# Swaps in a minibinder against glutamyl-tRNA amidotransferase

The target is a bacterial glutamyl-tRNA amidotransferase, possibly a single domain of it.

Target sequence: MALEDRLVEEMKQAMKSSDKLRLSTIRMIRTAVKNKEIEQRKPLDDEGIIRVIQGMVRKSEESVEQFKAGGRMDLVEKETKEIETMKSYLPQPLSREEVLKVIDQTIEETQATSLKDLGKVMKSLMPKLGGKVDGALVNQWVKERLSP

Starting binder sequence: SEEIEEYLESMAADAASYVERQSRRLRAALRAPRNSGGLNPGVLKEIVRAFAREVIAYVQMMREDIEIIKRESR

A model of the two together, with the target as the first chain:
């Protein structure tokens, strides 16, 4: 099921079940997707929608820090619940253990033996991870694996 | 009956909350420190345009919601 279709179906279910937080959050997601489609003048695919949701999460996390600094714990609580709902539509992140298994497999496949091979390992590795993990973190872990 | 009234109240509350969220962002953008140039007309125009884009998109999403409700109520 395409992510857009899932968002619409869960919106319908939230309406029927009176799940106000989920409903308002889905409305915000669909608004942000609409804005992006207008900006680029074409529909978003699943990866485009995922990027929109990831951006919304980042903005909301920044807002949480601002609200904490201003003593607005009521807004912190609301924003945190919205973040949790947004994240439920993202692919589950890979665990460190899962990423390390893919790193080790890729090092073997590319016959990498040292930091000189970092670029070749990253080129082969990143498509396998599909954006489910921070690229800077992956780079660090590959460097550690290739270093004595 | 009451289900429809609750849905309309939810939509009204969400619209109010969304505009308030965008108003907070607008105010924050107008008050943000700037390295140079201050709040020139070009920067002001972009801040206001960002607010307008968010509100317009929300209204468009609400129109789509109404169409979905019509289909589900048949």
């Amino acid at each position: 099921m395409a992510l857009e279709d899932r968002l619409v179906e869960e919106m319908k279910q939230a309406m029927k079940s009176s799940d106000k937080l989920r409903l308002s959050t889905i409305r915000m997601i669909r608004t942000a997707v609409k804005n992006k489609e207008i900006e680029q003048r074409k529909p978003l695919d699943d990866e485009g929608i995922i990027r929109v949701i990831q951006g919304m999460v980042r903005k909301s996390e920044e807002s949480v820090e601002q609200f904490k600094a201003g003593g607005r714990m009521d807004l912190v609580e609301k924003e945190t619940k919205e973040i949790e709902t947004m994240k439920s539509y993202l692919p589950q992140p890979l665990s460190r253990e899962e990423v390390l298994k893919v790193i080790d497999q890729t090092i073997e496949e590319t016959q990498a033996t040292s930091l000189k091979d970092l670029g070749k390992v990253m080129k082969s590795l990143m498509p396998k991870l599909g954006g489910k993990v921070d690229g800077a973190l992956v780079n660090q872990w590959v460097k550690e694996r290739l270093s004595p | 009956s009451e289900e429809i009234e609750e849905y309309l109240e939810s939509m009204a509350a969400d619209a109010a909350s969304y505009v308030e969220r965008q108003s907070r962002r607008l105010r924050a953008a107008l008050r943000a420190p700037r390295n140079s140039g201050g709040l020139n007309p070009g920067v002001l125009k972009e801040i206001v345009r960002a607010f307008a884009r968010e509100v317009i998109a929300y209204v468009q999403m609400m129109r789509e919601d109404i169409e979905i409700i019509k289909r589900e109520s048949r």

All structures here, and all verdicts on whether a swap strengthens, weakens or preserves binding, come from computation rather than measurement.

## The charged contacts and their neighbours

Is binding predicted to be tighter or looser after Asp65→Leu, taking the starting binder as the reference?

Result: Looser. Asp65, on the binder's second helix, lies against target Met11 and forms salt bridges with target Arg27 and Arg30. Leucine is similar in size but uncharged, so it probably leaves those arginines short of a partner. The variant cannot be placed reliably on the target, and the swap is dropped.

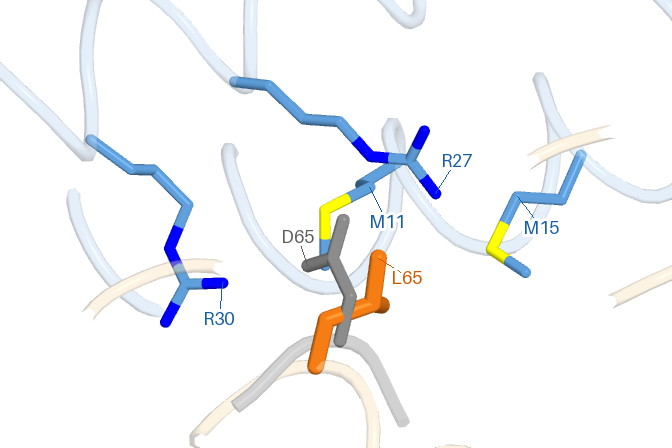
Asp65→Leu near target Met11, Met15, Arg27 and Arg30, with the old side chain in gray, the new one in orange and target residues in blue. Each close-up shows one of several predicted models, with close polar atoms joined by dashes; the text counts only contacts that most of the models share.

If Arg21→Gly went into the binder, would the modelled complex be more or less stable?

Result: About equally stable. Arg21, on the first helix, touches target Met28 and pairs with Glu79 and Glu82, but also sits near the like charge of target Lys78. Glycine gives up both the attractions and the repulsion, while binder Arg53 picks up contacts with target Asn35 and Ile38. These changes may cancel out. The reference keeps Arg21.

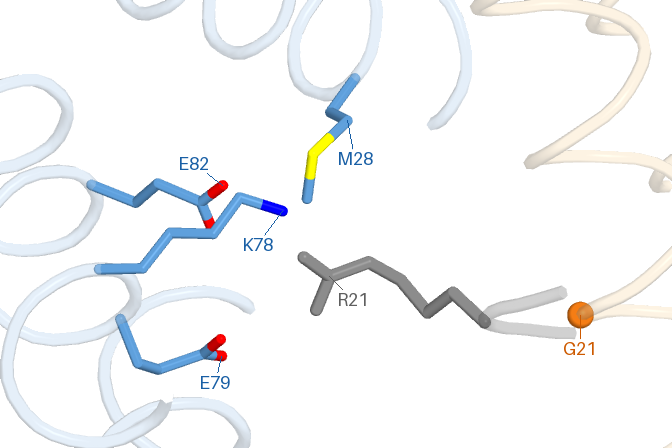
Arg21→Gly beside target Met28, Lys78, Glu79 and Glu82.

Can the variant with Met61→Gly and Ile69→Ala be expected to out-bind the reference?

Result: No, it falls far short. On the second helix, Met61 rests against target Arg27 and Arg30, and Ile69 grazes target Met15. Both swaps remove nonpolar surface, and glycine also tends to loosen a helix. No dependable arrangement of the complex emerges, and the blame cannot be divided between the swaps. Neither is kept.

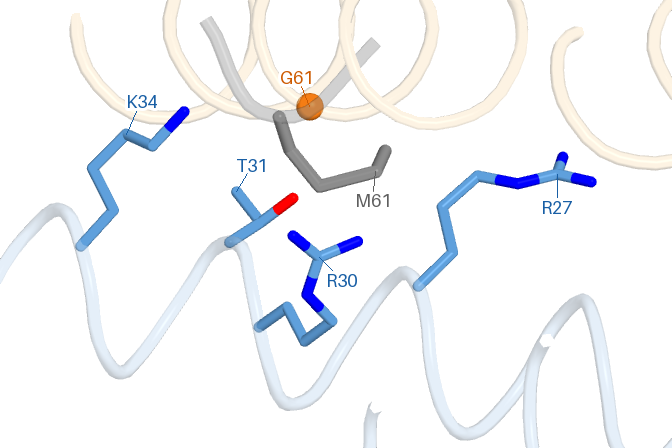
Met61→Gly with target Arg27, Arg30, Thr31 and Lys34.

Does predicted binding rise after Asp14→Asn and Asp65→Lys?

Result: No, it falls sharply. Asp14, on the first helix, lies against target Ser24 and Arg27 and shares the job of balancing Arg27's charge with Asp65. Together the swaps remove both acids and add a positive charge where target Arg27 and Arg30 would be expected to repel it. The binder's placement becomes uncertain, and both aspartates stay in the reference.

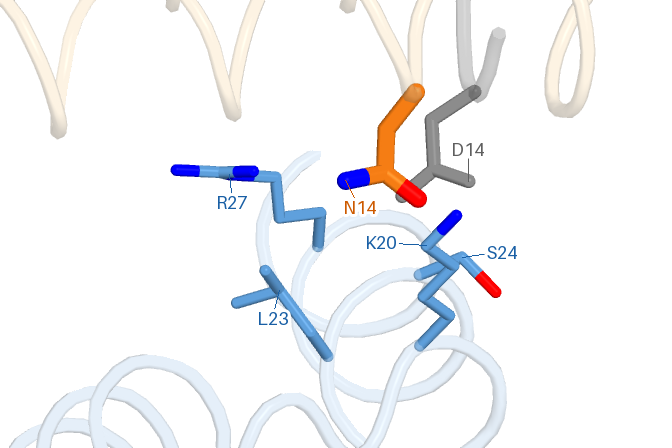
Asp14→Asn near target Lys20, Leu23, Ser24 and Arg27.

Does the pair Tyr7→Phe and Asp14→Lys favour or disfavour binding in the prediction?

Result: It strongly disfavours it. Tyr7, early in the first helix, contacts target Met15 and hydrogen-bonds to target Arg27. Phenylalanine lacks the hydroxyl for that bond, and Lys14 replaces Arg27's acidic partner with a like charge. The charge reversal is a plausible culprit, but neither swap is tested alone and the modelled complex is too uncertain to inspect. Both are discarded.

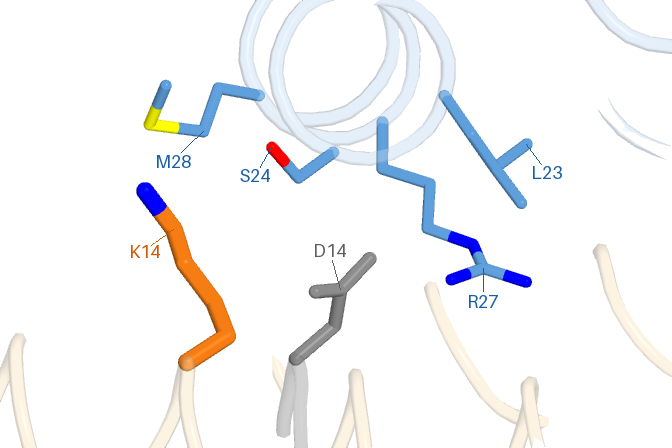
Asp14→Lys, with the variant laid onto the earlier design's pose, near target Leu23, Ser24, Arg27 and Met28.

## The first helix opposite target Met28

How is Arg21→Tyr predicted to affect the binder compared with the reference?

Result: It probably underperforms the reference. Tyrosine cannot form salt bridges with target Glu79 and Glu82, but neither can glycine, which is tolerated. The likelier problem is fitting a broad, rigid ring where a flexible chain lay against target Met28. With no trustworthy pose for the variant, this remains an inference. Arg21 stays.

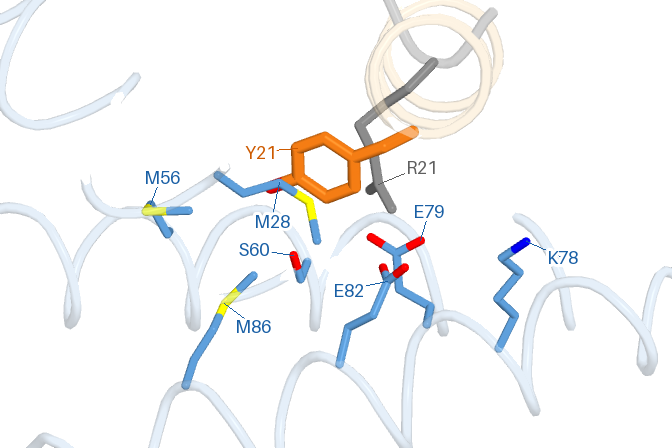
Arg21→Tyr among target residues including Met28, Lys78, Glu79 and Glu82.

Should we expect tighter or looser binding after Tyr18→Met?

Result: Looser. The ring of Tyr18 covers target Met28 and Thr31, whereas methionine finds no lasting contact. Binder Arg21 also loses its salt bridges, and new hydrogen bonds from binder Asp14 to target Ser24 and binder Arg53 to target Asn35 do not make up the difference. Nonpolar character alone seems insufficient here, and the ring's shape may matter. Tyr18 is retained.

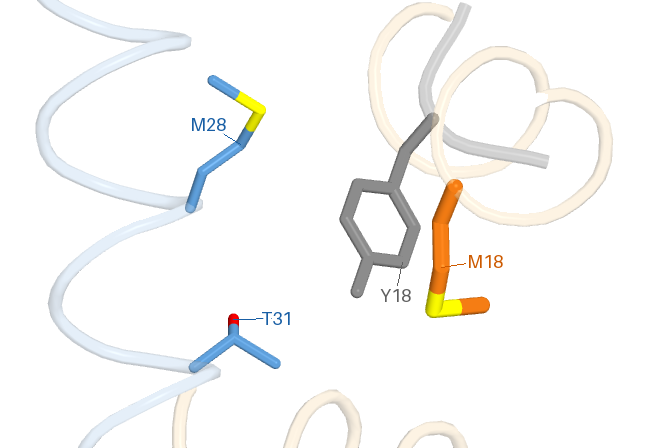
Tyr18→Met opposite target Met28 and Thr31.

## The second helix opposite target Asn35

With Ala57→Pro in the binder, would the computed complex be more or less stable?

Result: Much less stable. Ala57 sits within the second helix, close against target Asn35. Proline lacks the backbone NH needed for helical hydrogen bonding, so it probably distorts the helix that also presents Met61, Glu64 and Asp65. The variant has no convincing position on the target and is set aside.

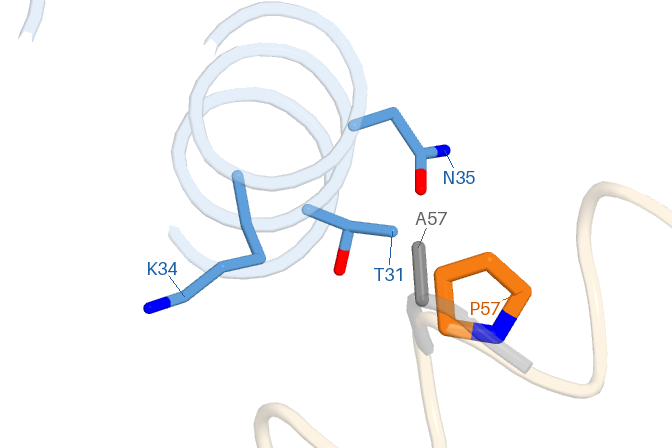
Ala57→Pro near target Thr31, Lys34 and Asn35.

Can the Arg53→Tyr variant out-bind the reference in the prediction?

Result: No, it ties. Arg53, one turn before Ala57, only brushes target Asn35, and tyrosine does the same. So glancing a contact apparently depends little on whether the side chain is charged or aromatic. The reference is unchanged.

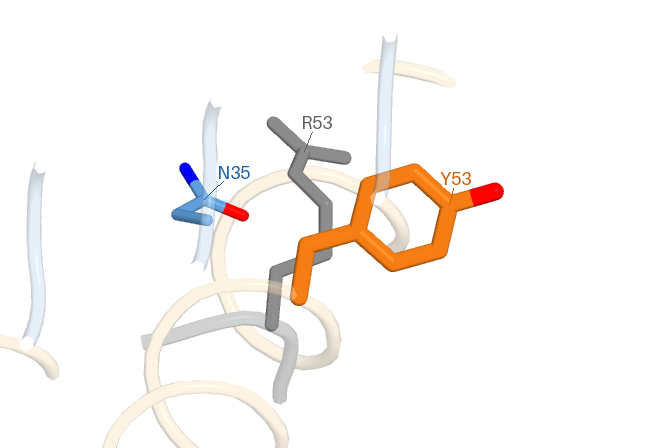
Arg53→Tyr beside target Asn35.

## The first helix near target Met15 and Arg27

Determine whether computed binding rises after Tyr7→Asn.

Result: Yes, it rises greatly. Tyr7's contact with target Met15 and its hydrogen bond to target Arg27 give way to the lightest of touches from asparagine. Meanwhile, the binder's Met11, one turn along, settles against Arg27. Removing the bulky ring may let the helix seat better, although the contacts alone do not explain so large a gain. This variant becomes the reference.

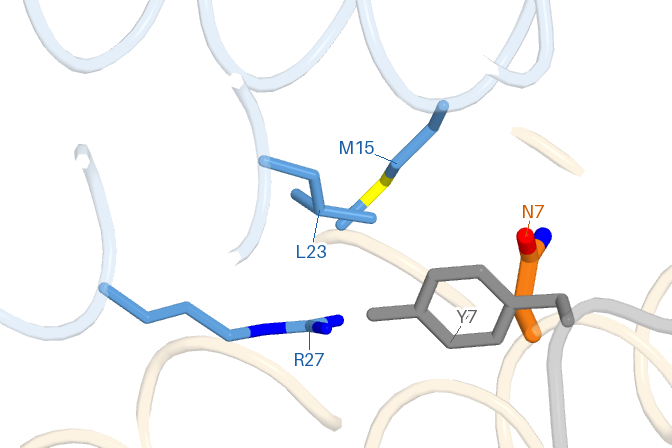
Tyr7→Asn near target Met15, Leu23 and Arg27.

## Around target Met28, Thr31, Lys34 and Asn35

Are Arg21→His and Ala57→Gly together predicted to favour binding or disfavour it?

Result: They disfavour it heavily. His21 barely reaches target Glu79 and lacks arginine's salt bridges and contact with target Met28. Ala57, which in this reference nestles against target Thr31, Lys34 and Asn35, becomes a glycine with only a backbone hydrogen bond to Asn35. A poorly fitting ring, lost methyl contact and a floppier helix could all contribute. Neither swap is carried forward.

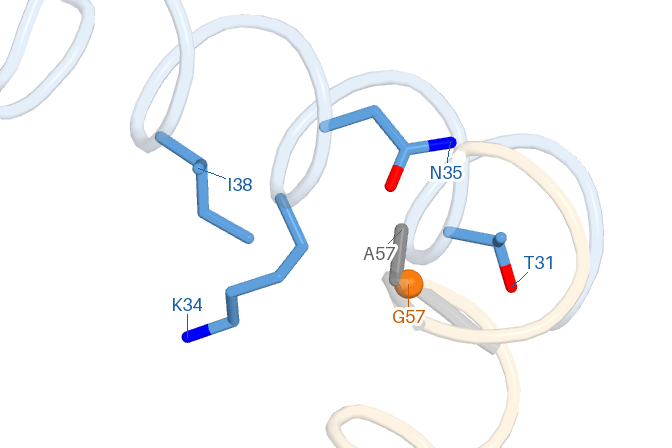
Ala57→Gly facing target Thr31, Lys34, Asn35 and Ile38.

Evaluate the predicted effect of Glu54→Ala against the reference.

Result: It probably matches the reference. Glu54, on the second helix, hydrogen-bonds to target Asn35, while alanine only skims Asn35 and Thr31. Binder Arg53 takes up hydrogen bonding to Asn35, which may compensate. Elsewhere, binder Asn7 gains contact with target Met15, while binder Tyr18 slips off target Met28 and binder Arg21 loses target Glu82. The reference keeps Glu54.

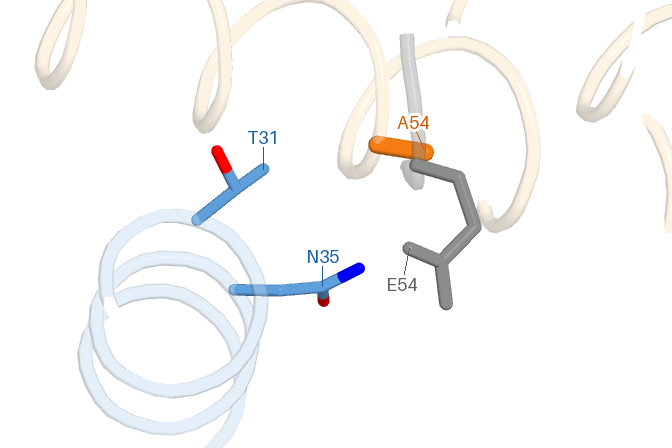
Glu54→Ala near target Thr31 and Asn35.

Is modelled binding tighter or looser after Gln60→Leu?

Result: Neither, really. Gln60, on the second helix, leans against target Lys34, and leucine keeps that contact. Either can lie along the hydrocarbon part of a lysine, so glutamine's amide seems to add little. The swap is not adopted.

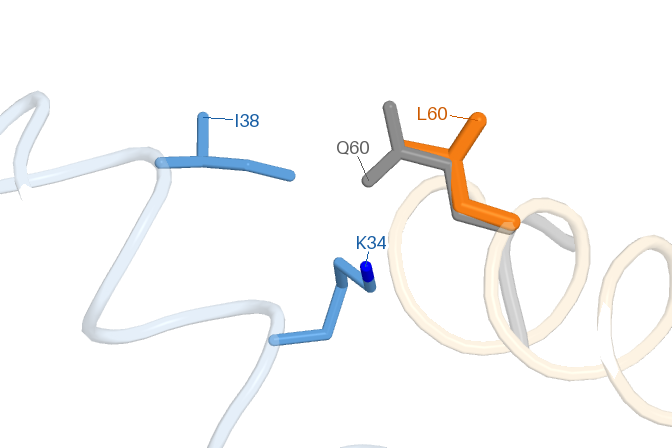
Gln60→Leu beside target Lys34 and Ile38.

If Tyr18→Gln went into the binder, would the predicted complex gain or lose stability?

Result: It would lose a great deal. Where tyrosine spans target Met28 and Thr31, glutamine scarcely meets Met28. New contacts from binder Arg53 to target Asn35 and Glu39 do not offset this. As with methionine, a narrow, flexible chain appears to be a poor substitute for the ring, and polarity may add to the cost. Tyr18 stays.

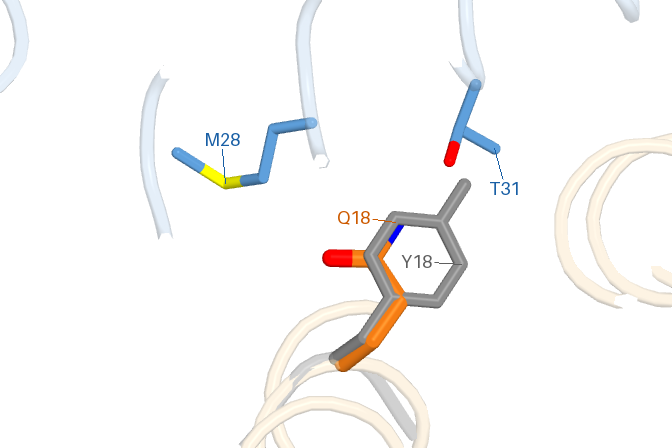
Tyr18→Gln opposite target Met28 and Thr31.

## The second helix along target Met15, Lys16 and Arg30

Is the Ser73→Phe variant expected to out-bind the reference?

Result: Yes, it is. Ser73, near the binder's C-terminus, has no persistent contact with the target. Phenylalanine reaches target Met15 and Lys16, whose nonpolar stretches suit an aromatic ring. The added surface probably outweighs the hydrogen bond lost between binder Ser10 and target Arg27. Phe73 joins Asn7 in the new reference.

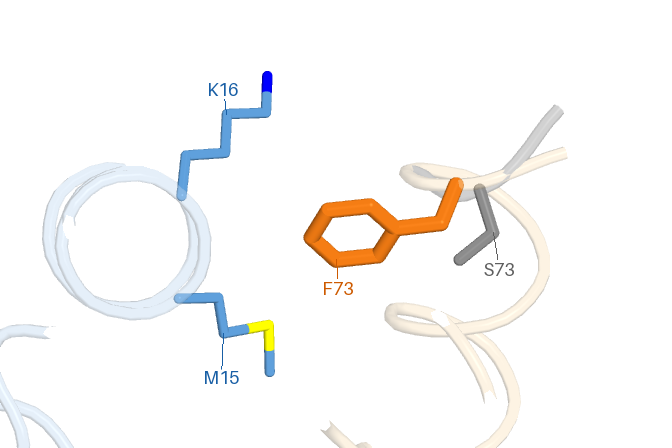
Ser73→Phe beside target Met15 and Lys16.

Does binding rise in the calculation after Met61→Ala?

Result: No, it falls. Methionine lies along target Arg27 and Arg30, while alanine makes only faint contact with Arg30 and Thr31. Binder Ile68 gains a contact with target Met15, but this is not enough. Since alanine is a good helix former, the loss points to the missing side chain, in keeping with the earlier variant containing Gly61. Met61 is retained.

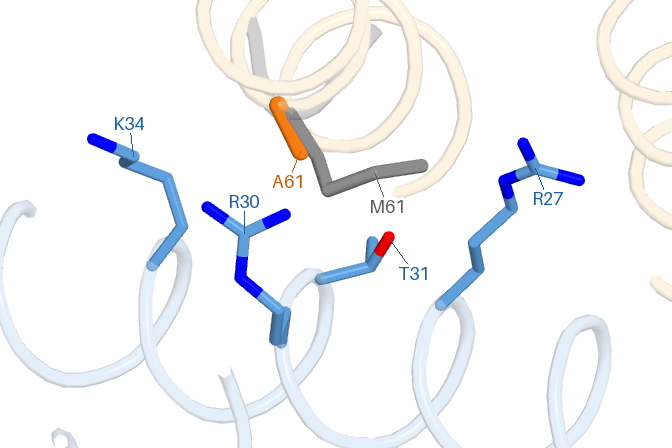
Met61→Ala facing target Arg27, Arg30, Thr31 and Lys34.

## Both helices around target Arg27, Thr31 and Lys78

Do the binder swaps Met11→Tyr and Arg21→His favour or disfavour predicted binding?

Result: They disfavour it by a wide margin. Tyr11 touches target Arg27 as methionine did, but His21 holds none of arginine's contacts. Binder Asp14 no longer lies snugly against Arg27, and binder Tyr18 leaves target Met28, although binder Arg53 gains target Asn35 and Ile38. Every variant with a ring at position 21 has lost ground, but Tyr11 could also be displacing the helix. Both swaps are dropped.

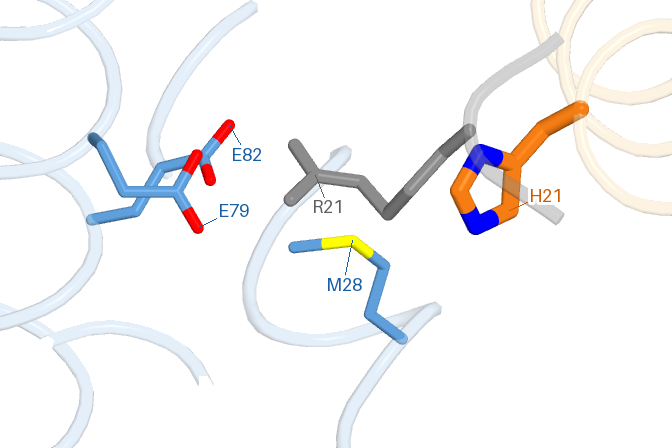
Arg21→His near target Met28, Glu79 and Glu82.

How does the computed binding of the Glu54→Leu variant compare with the reference?

Result: It probably matches the reference. Leucine rests against target Asn35 in place of glutamate's hydrogen bond, and binder Arg53 again supplies a bond to Asn35. Binder Ser10 regains target Arg27, while binder Tyr18 loses target Met28. Together with the alanine result, this suggests that position 54 is permissive. Glu54 stays.

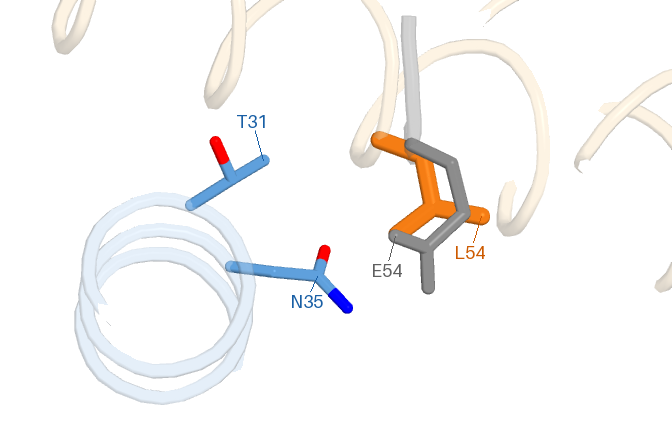
Glu54→Leu near target Thr31 and Asn35.

Is binding predicted to be tighter or looser after Ser17→Asp and Tyr58→His?

Result: Tighter. On the first helix, Asp17 turns serine's hydrogen bond with target Lys78 into a salt bridge. On the second, His58 keeps tyrosine's contact with target Thr31 and adds a hydrogen bond to it. Binder Met61 also reaches Thr31 and binder Ser10 bonds to target Arg27, while binder Asp65 loses its contact with target Met11 and its bridge to target Arg30. Either swap or both could account for the gain, and both are kept.

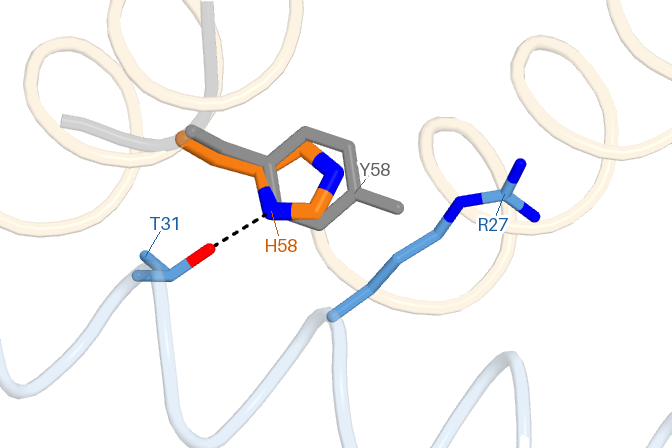
Tyr58→His near target Arg27 and Thr31.

## What this target wants from a binder

The best design carries Tyr7→Asn, Ser17→Asp, Tyr58→His and Ser73→Phe. It is predicted to bind far better than the starting binder, with a confidently modelled interface.

Final binder sequence: SEEIEENLESMAADAADYVERQSRRLRAALRAPRNSGGLNPGVLKEIVRAFAREVIAHVQMMREDIEIIKREFR

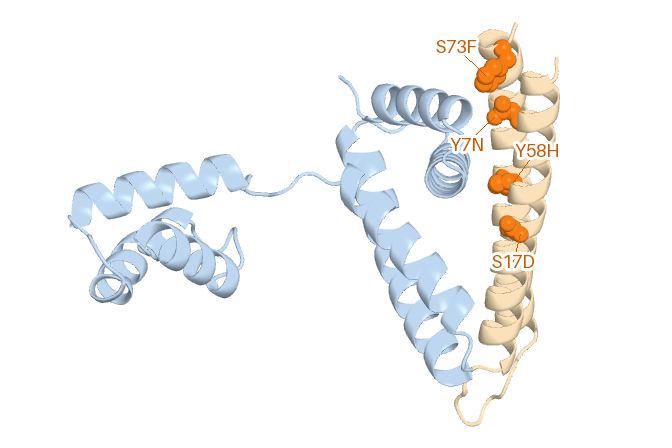
The whole final complex, with the target in pale blue, the binder in pale orange and the side chains that differ from the start as orange spheres.

The predictions favour acidic side chains opposite the target's basic ones. Binder Asp14 and Asp65 pair with target Arg27, Glu64 with target Arg30 and Lys34, Glu72 with target Lys12 and Lys16, and Asp17 with target Lys78. Of these, only Asp65 is changed on its own, and Glu64 and Glu72 are never varied.

They also favour well-fitted nonpolar surface: the ring of Tyr18 over target Met28 and Thr31, the long chain of Met61 along target Arg27 and Arg30, and Phe73 against target Met15 and Lys16. Size is not always an advantage, since asparagine does far better than tyrosine at binder position 7. Alanine suits the close approach at 57, and histidine at 58 offers target Thr31 a hydrogen bond, though its benefit is seen only alongside Asp17. Binder positions 53, 54 and 60 tolerate the swaps tried without gaining from them.

The predictions argue against removing or reversing the negative charge facing target Arg27, trimming Tyr18 or Met61, and placing a ring at binder position 21, where arginine and glycine both serve. Proline at 57 fares badly, as do the paired swaps that put glycine at 57 or 61, so the second helix is probably best kept regular, with its contacting side chains intact.